Designing a minibinder for a Bacilli N-acetyltransferase domain-containing protein

The target is an N-acetyltransferase domain-containing protein from Bacilli.

Target sequence: MVRDEELVIRPIASRDLDRLWELMYKDEAPEFKKWDAPYFEHRAQTYEVYCQNAGEHVGRDDMWVIEVDGTVYGTVSFYYEDAGQNWLEVGIILHQADRWNRGIGTRALKLWVGHLFQTLPTVRVGLTTWSGNERMMKVAEKIGMRLEGRIRQVRVVDDVRYDSIRMGLLREEWMTESAKSR

Starting binder: SELKRRLRPLIRRSRKAVSEPEKQGKEMRAARKELKRIERDFPREFAELFRSGQAADLESVLEQAERAGGMATGQQLERFERMLRRLEAELAR

A model of the two together, with the target as the first chain:
């Protein structure tokens, strides 16, 4: 696990599974889905169906919980765009807007990126978002990511067209900035 | 070809399972087992078809989707579905 004062990121534990269902899978249209690829369908799961497989998520190395003052509010994750090239992409889901206003999203993603560079051989991490998610774009910039691509008008949300946004951060950039900050 | 005839239904079923969280893990595990059988049955043709990295892409997507087991971000799920759709289209040619 990794800590910054009241903020902890750590692997999913059995005790988290009910909370994660409530945050992410109980409702057909949870608040986070307005920002997390709203152009792709989200599916709720009944508690009974969720519980059939939920234990398989305990201890995953590719999705951790975000805990603030002992309560889980979201997840950080990664996936491979190209596993053979160690091309990682990161993701974050954070519930409740006041957590974003306290910089929790920026701090959690920063801890996550640091952990990934420390534990994986990747030379970079990437982040894919969309132009309607301006907060995520700003969060990525605050942790040192740069805009690497903007594919115009390829996403449709509520009949409005938006861009796909690709952000990225190199290991050498991270290591240089981390030395400055301590 | 016989390889493509074996791969198309596997990829199609996997693509549809990406958005079905209750089935995703089981369907991806079954798809990975079948992919290994296909490689064993058609080793030369499999190697040639996927020499440019397509076999690694398919195996990687199936492995990651199985691991996700229906618990992933929407962006990750969209990527899985898009990659499988692309592979499906390439085999239809």
């Amino acid at each position: 696990m990794v800590r910054d004062e009241e903020l902890v990121i750590r692997p999913i534990a059995s005790r988290d599974l009910d909370r994660l269902w409530e945050l992410m899978y109980k409702d057909e249209a949870p608040e986070f889905k307005k920002w997390d690829a709203p152009y792709f369908e989200h599916r709720a799961q009944t508690y009974e169906v969720y519980c059939q497989n939920a234990g398989e998520h305990v201890g995953r190395d590719d999705m951790w919980v975000i805990e603030v003052d002992g309560t889980v509010y979201g997840t950080v994750s990664f996936y491979y765009e190209d596993a053979g090239q160690n091309w990682l992409e990161v993701g974050i889901i954070l519930h409740q807007a006041d957590r974003w206003n306290r910089g929790i999203g920026t701090r959690a993603l920063k801890l996550w990126v640091g952990h990934l560079f420390q534990t994986l051989p990747t030379v970079r991490v990437g982040l894919t978002t969309w132009s309607g998610n301006e907060r995520m774009m700003k969060v990525a910039e605050k942790i040192g990511m740069r805009l690497e691509g903007r594919i115009r008008q390829v996403r449709v949300v509520d009949d409005v067209r938006y861009d796909s946004i690709r952000m990225g951060l190199l290991r050498e950039e991270w290591m240089t900035e981390s030395a400055k900050s301590r | 070809s016989e390889l493509k005839r074996r791969l198309r239904p596997l990829i199609r079923r996997s693509r549809k399972a990406v958005s079905e969280p209750e089935k995703q893990g089981k369907e991806m595990r079954a798809a990975r087992k079948e992919l290994k059988r296909i490689e064993r049955d058609f080793p030369r043709e499999f190697a040639e078809l996927f020499r440019s990295g397509q076999a690694a892409d398919l195996e990687s997507v199936l492995e990651q989707a199985e691991r996700a087991g229906g618990m992933a971000t929407g962006q990750q799920l969209e990527r899985f579905e898009r990659m499988l759709r692309r592979l499906e289209a390439e085999l239809a040619r």

All structures and binding changes described here are computed predictions, not experimental observations.

1. In the starting binder, Gly74 makes a backbone hydrogen bond to target Asp36, and Gln76 rests against target Tyr79. Is a mutant with G74P and Q76M predicted to raise affinity, lower it or leave it alone? Result: It sharply lowers predicted affinity. Pro74 meets target Phe32, Lys33 and Asp36, and Met76 stays on Tyr79, but binder positions 74 and 75 both lose their backbone bonds to Asp36. Proline has no amide hydrogen to donate, which makes it the likelier culprit, though the edits are not separated.

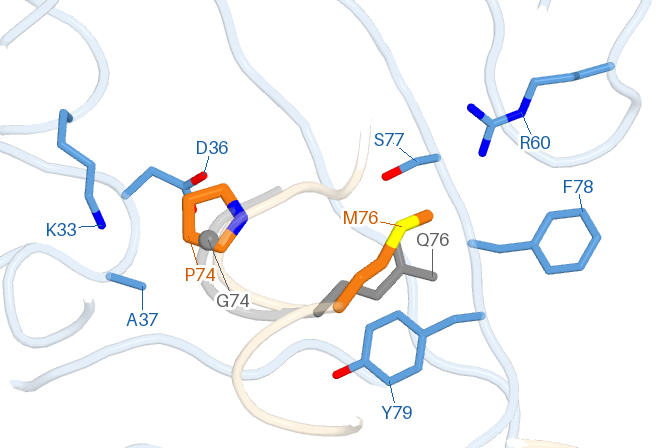
G74P and Q76M near target Lys33, Asp36 and Tyr79, with old side chains in gray, new ones in orange and target residues in blue. Only one of the repeated predictions is pictured each time, with dashes for its possible hydrogen bonds; the text goes by what most predictions agree on, which may be fewer bonds.

2. Binder Gln75 hydrogen-bonds to target Asp36 and Tyr39 and touches Thr128, while binder Leu77 lies against target Phe40. Would a mutant with Q75H and L77A be preferred over the starting design? Result: No, the start is predicted to bind far better. The mutant cannot be placed reliably on the target. Histidine may fail to reproduce glutamine's hydrogen bonding, and alanine offers less nonpolar surface, so either edit could be responsible.

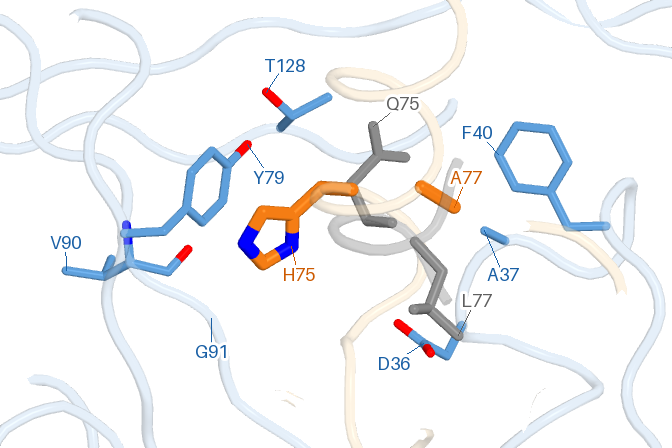
Q75H and L77A with target Asp36, Phe40 and Thr128.

3. Gly25, in the binder's second helix, has no steady contact with the target. Does G25L make the modelled binder stickier? Result: Yes, it is predicted to be stickier, and this mutant becomes the best design so far. Leu25 reaches Asn53 and Glu56 on a target helix. It probably helps by adding contact surface where there was no side chain, and leucine also favors a helix more than glycine does.

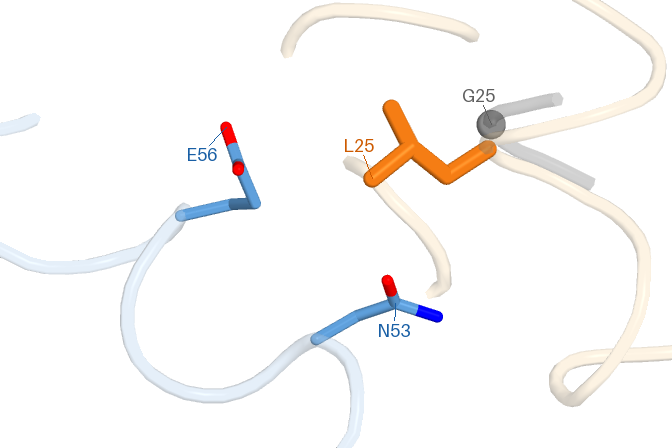
G25L beside target Asn53 and Glu56.

4. Met71, in a binder loop, sits among target Leu20, Tyr25, Tyr50, His57 and Met63, with a backbone hydrogen bond to Arg60. Does M71W count as affinity-enhancing, affinity-reducing or neutral? Result: Strongly affinity-reducing in the prediction. Trp71 keeps the pocket contacts and adds target Ile12, Met24 and Ala54, but the Arg60 bond disappears, as does binder Gln75's backbone bond to target Asp36. The rigid, bulky ring may fit only by shifting the loop and the helix that follows.

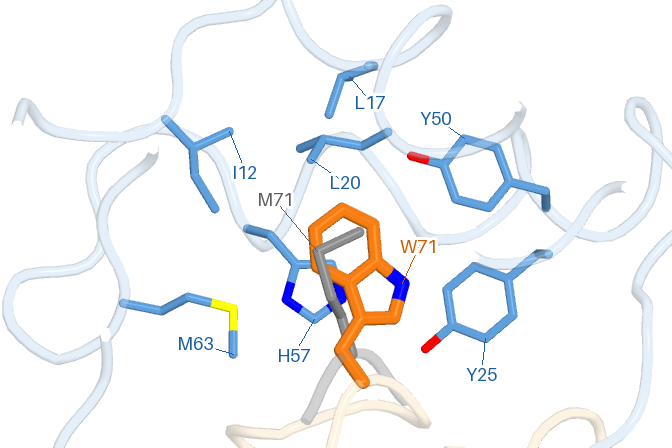
M71W among target Ile12, Leu20, Tyr25, Tyr50, His57 and Met63.

5. Binder Leu77 and Glu81, both in the fifth helix, lean on target Phe40. Would a mutant with L77K and E81L engage the target better than the best design so far? Result: No, its computed binding is much weaker. Leu81 still meets Phe40, but Lys77 leaves the ring and only grazes target Glu41. Backbone bonds to target Arg60 and Asp36 also go. Losing leucine's nonpolar cover for the ring is a plausible cause, although E81L may contribute.

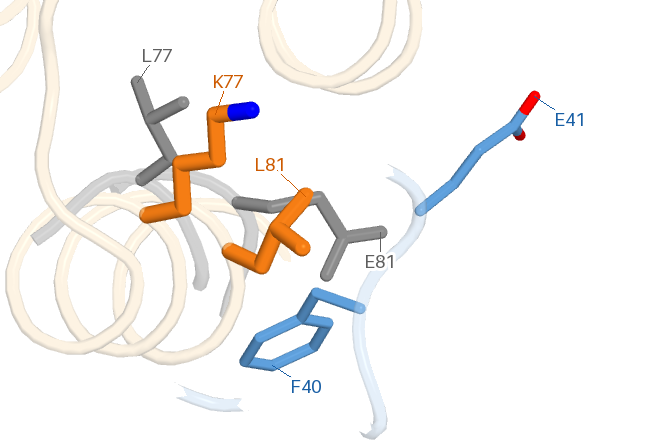
L77K and E81L beside target Phe40 and Glu41.

6. Binder Glu22 just brushes target Val49, while binder Gln64 lies against target Tyr80 and hydrogen-bonds to its backbone. Do E22M and Q64Y make the binder stickier? Result: No, it is predicted to be far less sticky. Neither new residue holds a steady contact, and binder Ser19 and Pro21 lose their packing against target Phe40, Arg43 and Gln45. Tyrosine probably cannot replace glutamine's bond to the target strand, but the losses near position 22 leave both edits suspect.

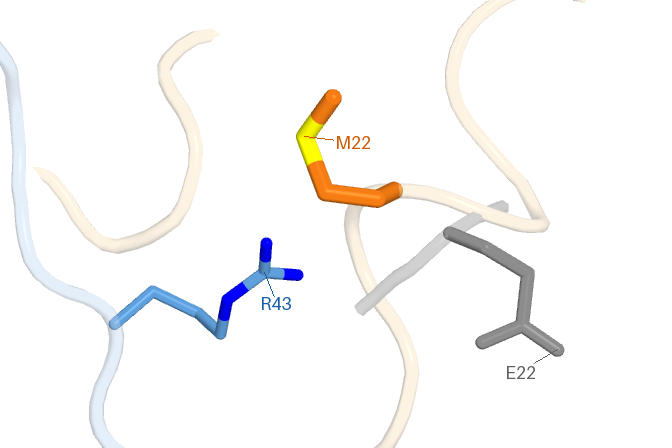
E22M near target Arg43, with the previous binder overlaid on the new pose.

7. Binder Gln76 contacts target Tyr79, and binder Glu78 lies against target Tyr39 and Phe40 while forming a salt bridge with Arg155. Do Q76M and E78I together enhance affinity, reduce it or make no difference? Result: They greatly reduce predicted affinity. No dependable bound structure emerges, so the new contacts are unknown. Isoleucine cannot pair with the arginine's charge, which may matter, though Q76M is also present in the unfavorable first mutant.

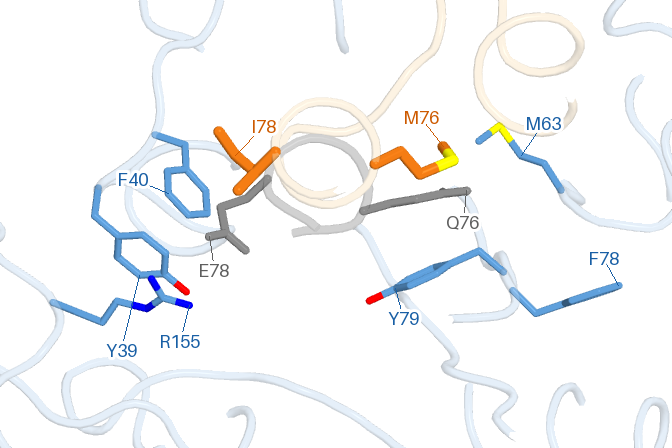
Q76M and E78I with target Tyr39, Phe40, Tyr79 and Arg155.

8. Binder Glu22 lightly touches target Val49, and binder Glu78 pairs with target Arg155 beside Tyr39 and Phe40. Would a mutant with E22M and E78L be preferred for engaging the target? Result: No, the best design so far is expected to bind much better. Again the binder's placement is uncertain. Both mutants with a nonpolar residue at 78 behave this way, suggesting that the acid matters, although neither changes it alone.

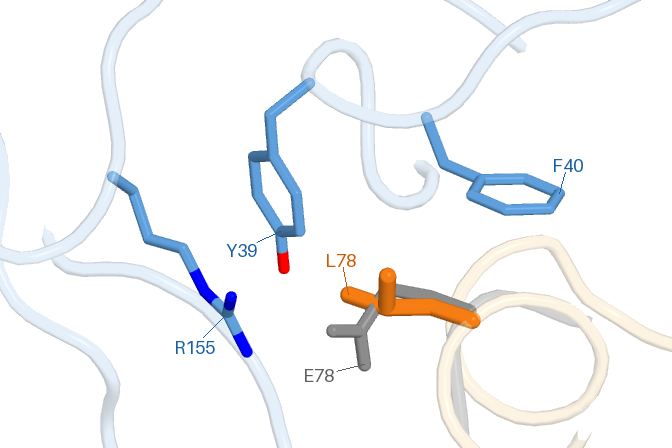
E78L beside target Tyr39, Phe40 and Arg155.

9. Binder Ser19 touches target Phe40 and makes a backbone bond to Arg43. Binder Arg79 rests on target Tyr79 and forms a salt bridge and a hydrogen bond with target Glu81. Do S19R and R79F give a stickier binder? Result: Yes, predicted binding improves, and both edits join G25L in the best design so far. Arg19 keeps serine's contacts and adds a salt bridge to target Glu41. Phe79 gives up the polar bonds but still lies against target Tyr79 and Glu81. The gain could come from the new charge pair, the aromatic packing or both.

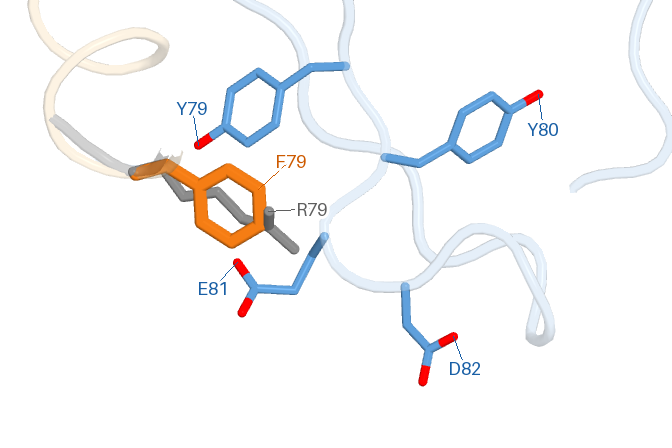
R79F alongside target Tyr79, Tyr80, Glu81 and Asp82.

10. Binder Arg67 sits against target Asp62, and binder Ala72 makes faint contact with target Tyr25 and Met63. Is the mutant with R67E and A72L affinity-enhancing, affinity-reducing or neutral? Result: Affinity-reducing, by a wide computed margin. Glu67 only skims target Arg60, Leu72 hardly reaches Tyr25, and binder Arg19 loses its salt bridge. An acid near Asp62 is probably unwelcome, and the larger residue at 72 gains no evident packing in return.

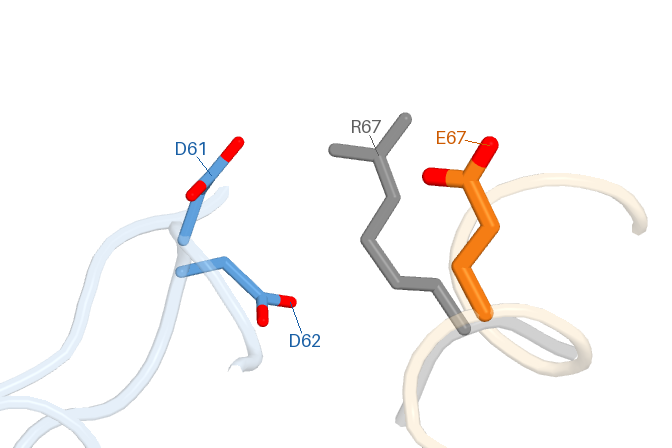
R67E near target Asp61 and Asp62.

11. Thr73, in the binder loop before the fifth helix, touches Ile93 on a target strand. Would the T73N mutant be preferred over the best design so far? Result: No, the two are predicted to bind about equally, so threonine stays. Asn73 keeps the Ile93 contact and adds a hydrogen bond to target Ser77. That bond may only repay the cost of taking a polar amide out of water.

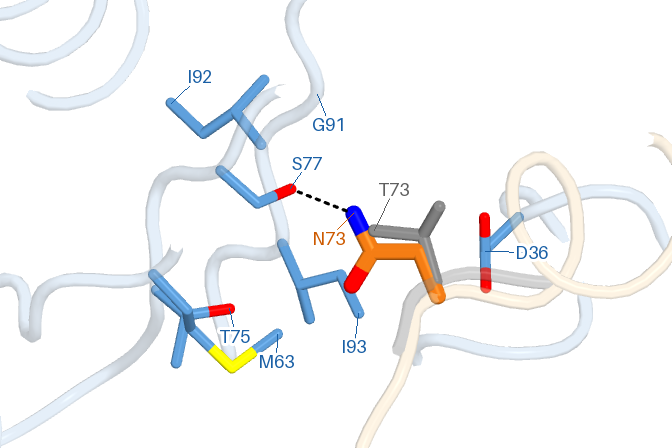
T73N with target Ser77, Gly91 and Ile93.

12. Binder Met71 occupies the target pocket around Tyr25 and Tyr50, and binder Leu77 covers target Phe40. Do M71A and L77I make the binder stickier? Result: No, the modelled mutant is much less sticky. Ala71 makes a backbone bond to Tyr25 but packs only against target Met63, and Ile77 has no steady contact. An emptied pocket and reduced cover for Phe40 could each account for the drop.

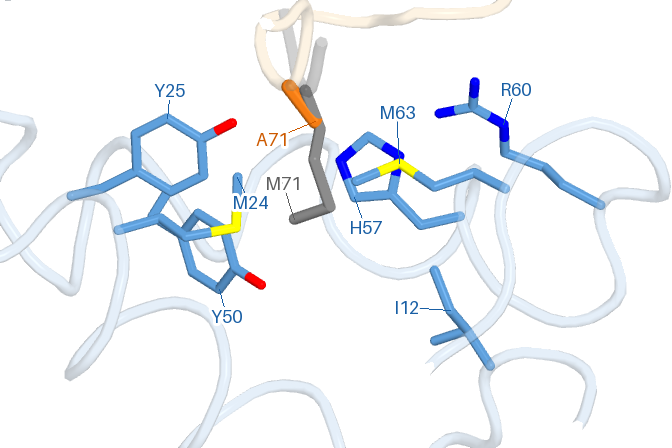
M71A among target Tyr25, Tyr50, His57 and Met63.

13. Binder Arg67 contacts target Asp62, close to the pocket that holds binder Met71. Do R67E and M71S raise affinity, lower it or leave it unchanged? Result: Predicted affinity falls steeply. Glu67 makes a backbone bond to target Arg60 but brings its negative charge close to Asp62. Ser71 bonds to target Tyr25 and touches His57, while losing Leu20, Tyr50 and Met63. Charge repulsion and an underfilled pocket probably outweigh the hydrogen bonds gained elsewhere.

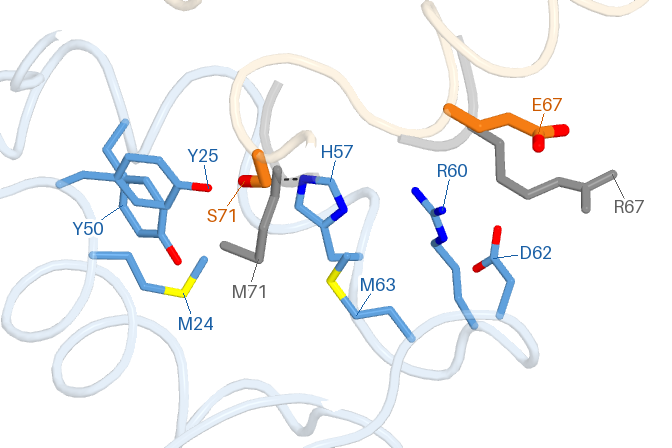
R67E and M71S with target Tyr25, His57, Arg60 and Asp62.

14. Binder Ala68 and the pocket-filling Met71 both make backbone hydrogen bonds to target Arg60. Would a mutant with A68W and M71I be the preferred partner for the target? Result: No, the best design so far has far stronger predicted binding. Trp68 only grazes target His57 and Arg60. Ile71 keeps target Tyr25, Tyr50 and His57 but misses Leu20 and Met63, and both Arg60 bonds vanish. Branched isoleucine seems to lack methionine's reach, though the tryptophan may share the blame.

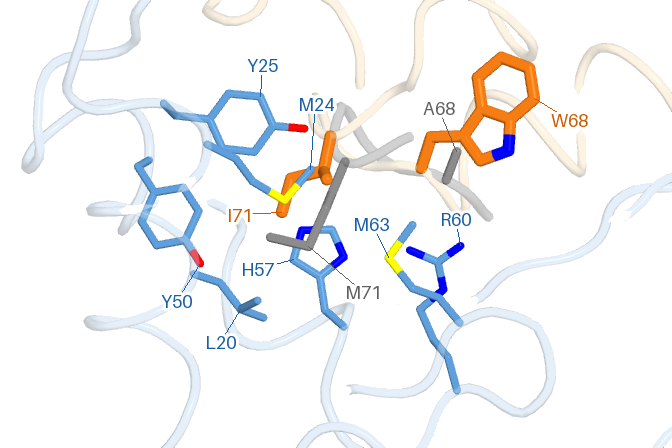
A68W and M71I near target Leu20, Tyr25, Tyr50, His57 and Arg60.

15. Binder Val18 is in slight contact with target Phe40, while binder Met71 reaches into its pocket as far as target Leu20. Is the binder stickier with V18L and M71G? Result: No, it is expected to be far less sticky. Leu18 touches Phe40 as lightly as valine does, and Gly71 merely brushes target Tyr25 and Gln45. With little changing at 18, removal of the methionine side chain is the likelier cause.

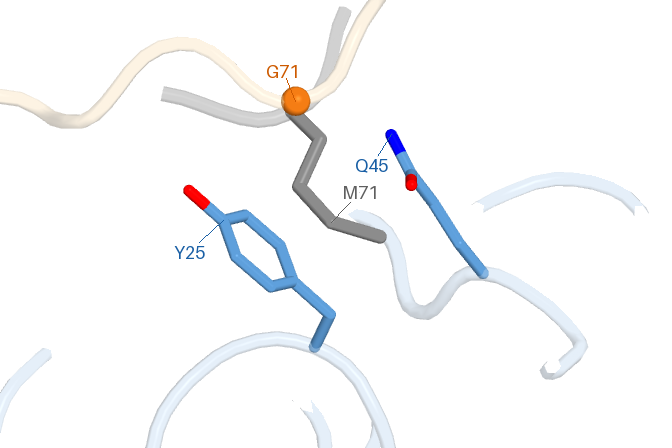
M71G near target Tyr25 and Gln45, with the previous binder overlaid on the new pose.

16. Phe50, in the binder's third helix, has no steady target contact, and binder Thr73 touches target Ile93. Is the mutant with F50R and T73F affinity-enhancing, affinity-reducing or neutral? Result: Affinity-enhancing in the prediction, and both edits are kept. Phe73 spreads across target Ser77, Tyr79, Gly91 and Ile93, while Arg50 makes no steady contact. Binder Ser60 also meets target Ala83, and binder Arg82 pairs with target Glu81. The ring's broad contact with the target strands probably explains the gain, though an indirect effect of F50R cannot be excluded.

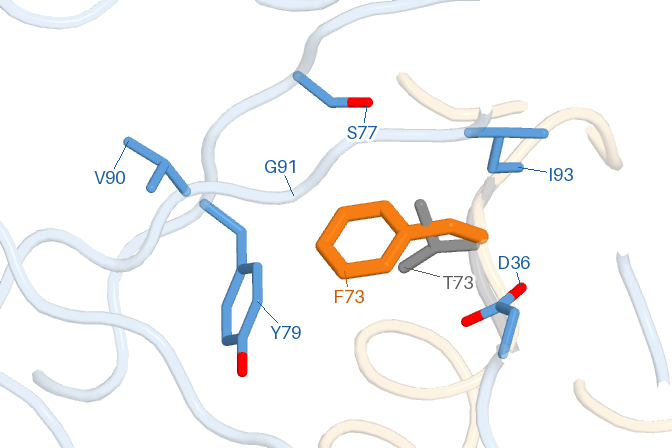
T73F with target Ser77, Tyr79, Gly91 and Ile93.

The best design overall carries S19R, G25L, F50R, T73F and R79F. It is predicted to bind far better than the start, and its interface is modelled with confidence.

Final binder: SELKRRLRPLIRRSRKAVREPEKQLKEMRAARKELKRIERDFPREFAELRRSGQAADLESVLEQAERAGGMAFGQQLEFFERMLRRLEAELAR

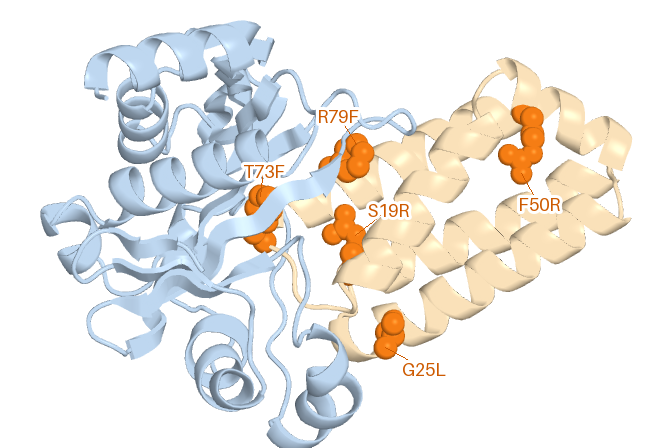
The final complex, with the target in pale blue, the binder in pale orange and side chains that differ from the start as orange spheres.

What does this target want from a binder? The predictions favor an interface built on the binder loop around positions 71 to 73 and the helix after it. Position 71 suits methionine, which is long, flexible and nonpolar enough for the target pocket of Leu20, Tyr25, Tyr50, His57 and Met63. Leucine at binder position 25 is favored over glycine. Phenylalanines at 73 and 79, against the target strands, and arginine at 19, facing target Glu41, also appear favorable, though each arrives with a second edit.

The predictions also favor keeping binder Gly74 and Gln75 for hydrogen bonds to target Asp36, Leu77 against target Phe40, Glu78 opposite target Arg155, and Gln64 at the backbone of target Tyr80, all on the evidence of paired edits. They argue against bulky, branched or small residues at 71, proline at 74, an acid at 67 and nonpolar residues at 78. Extra contacts alone do not ensure better predicted binding, especially when they come at the expense of backbone hydrogen bonds.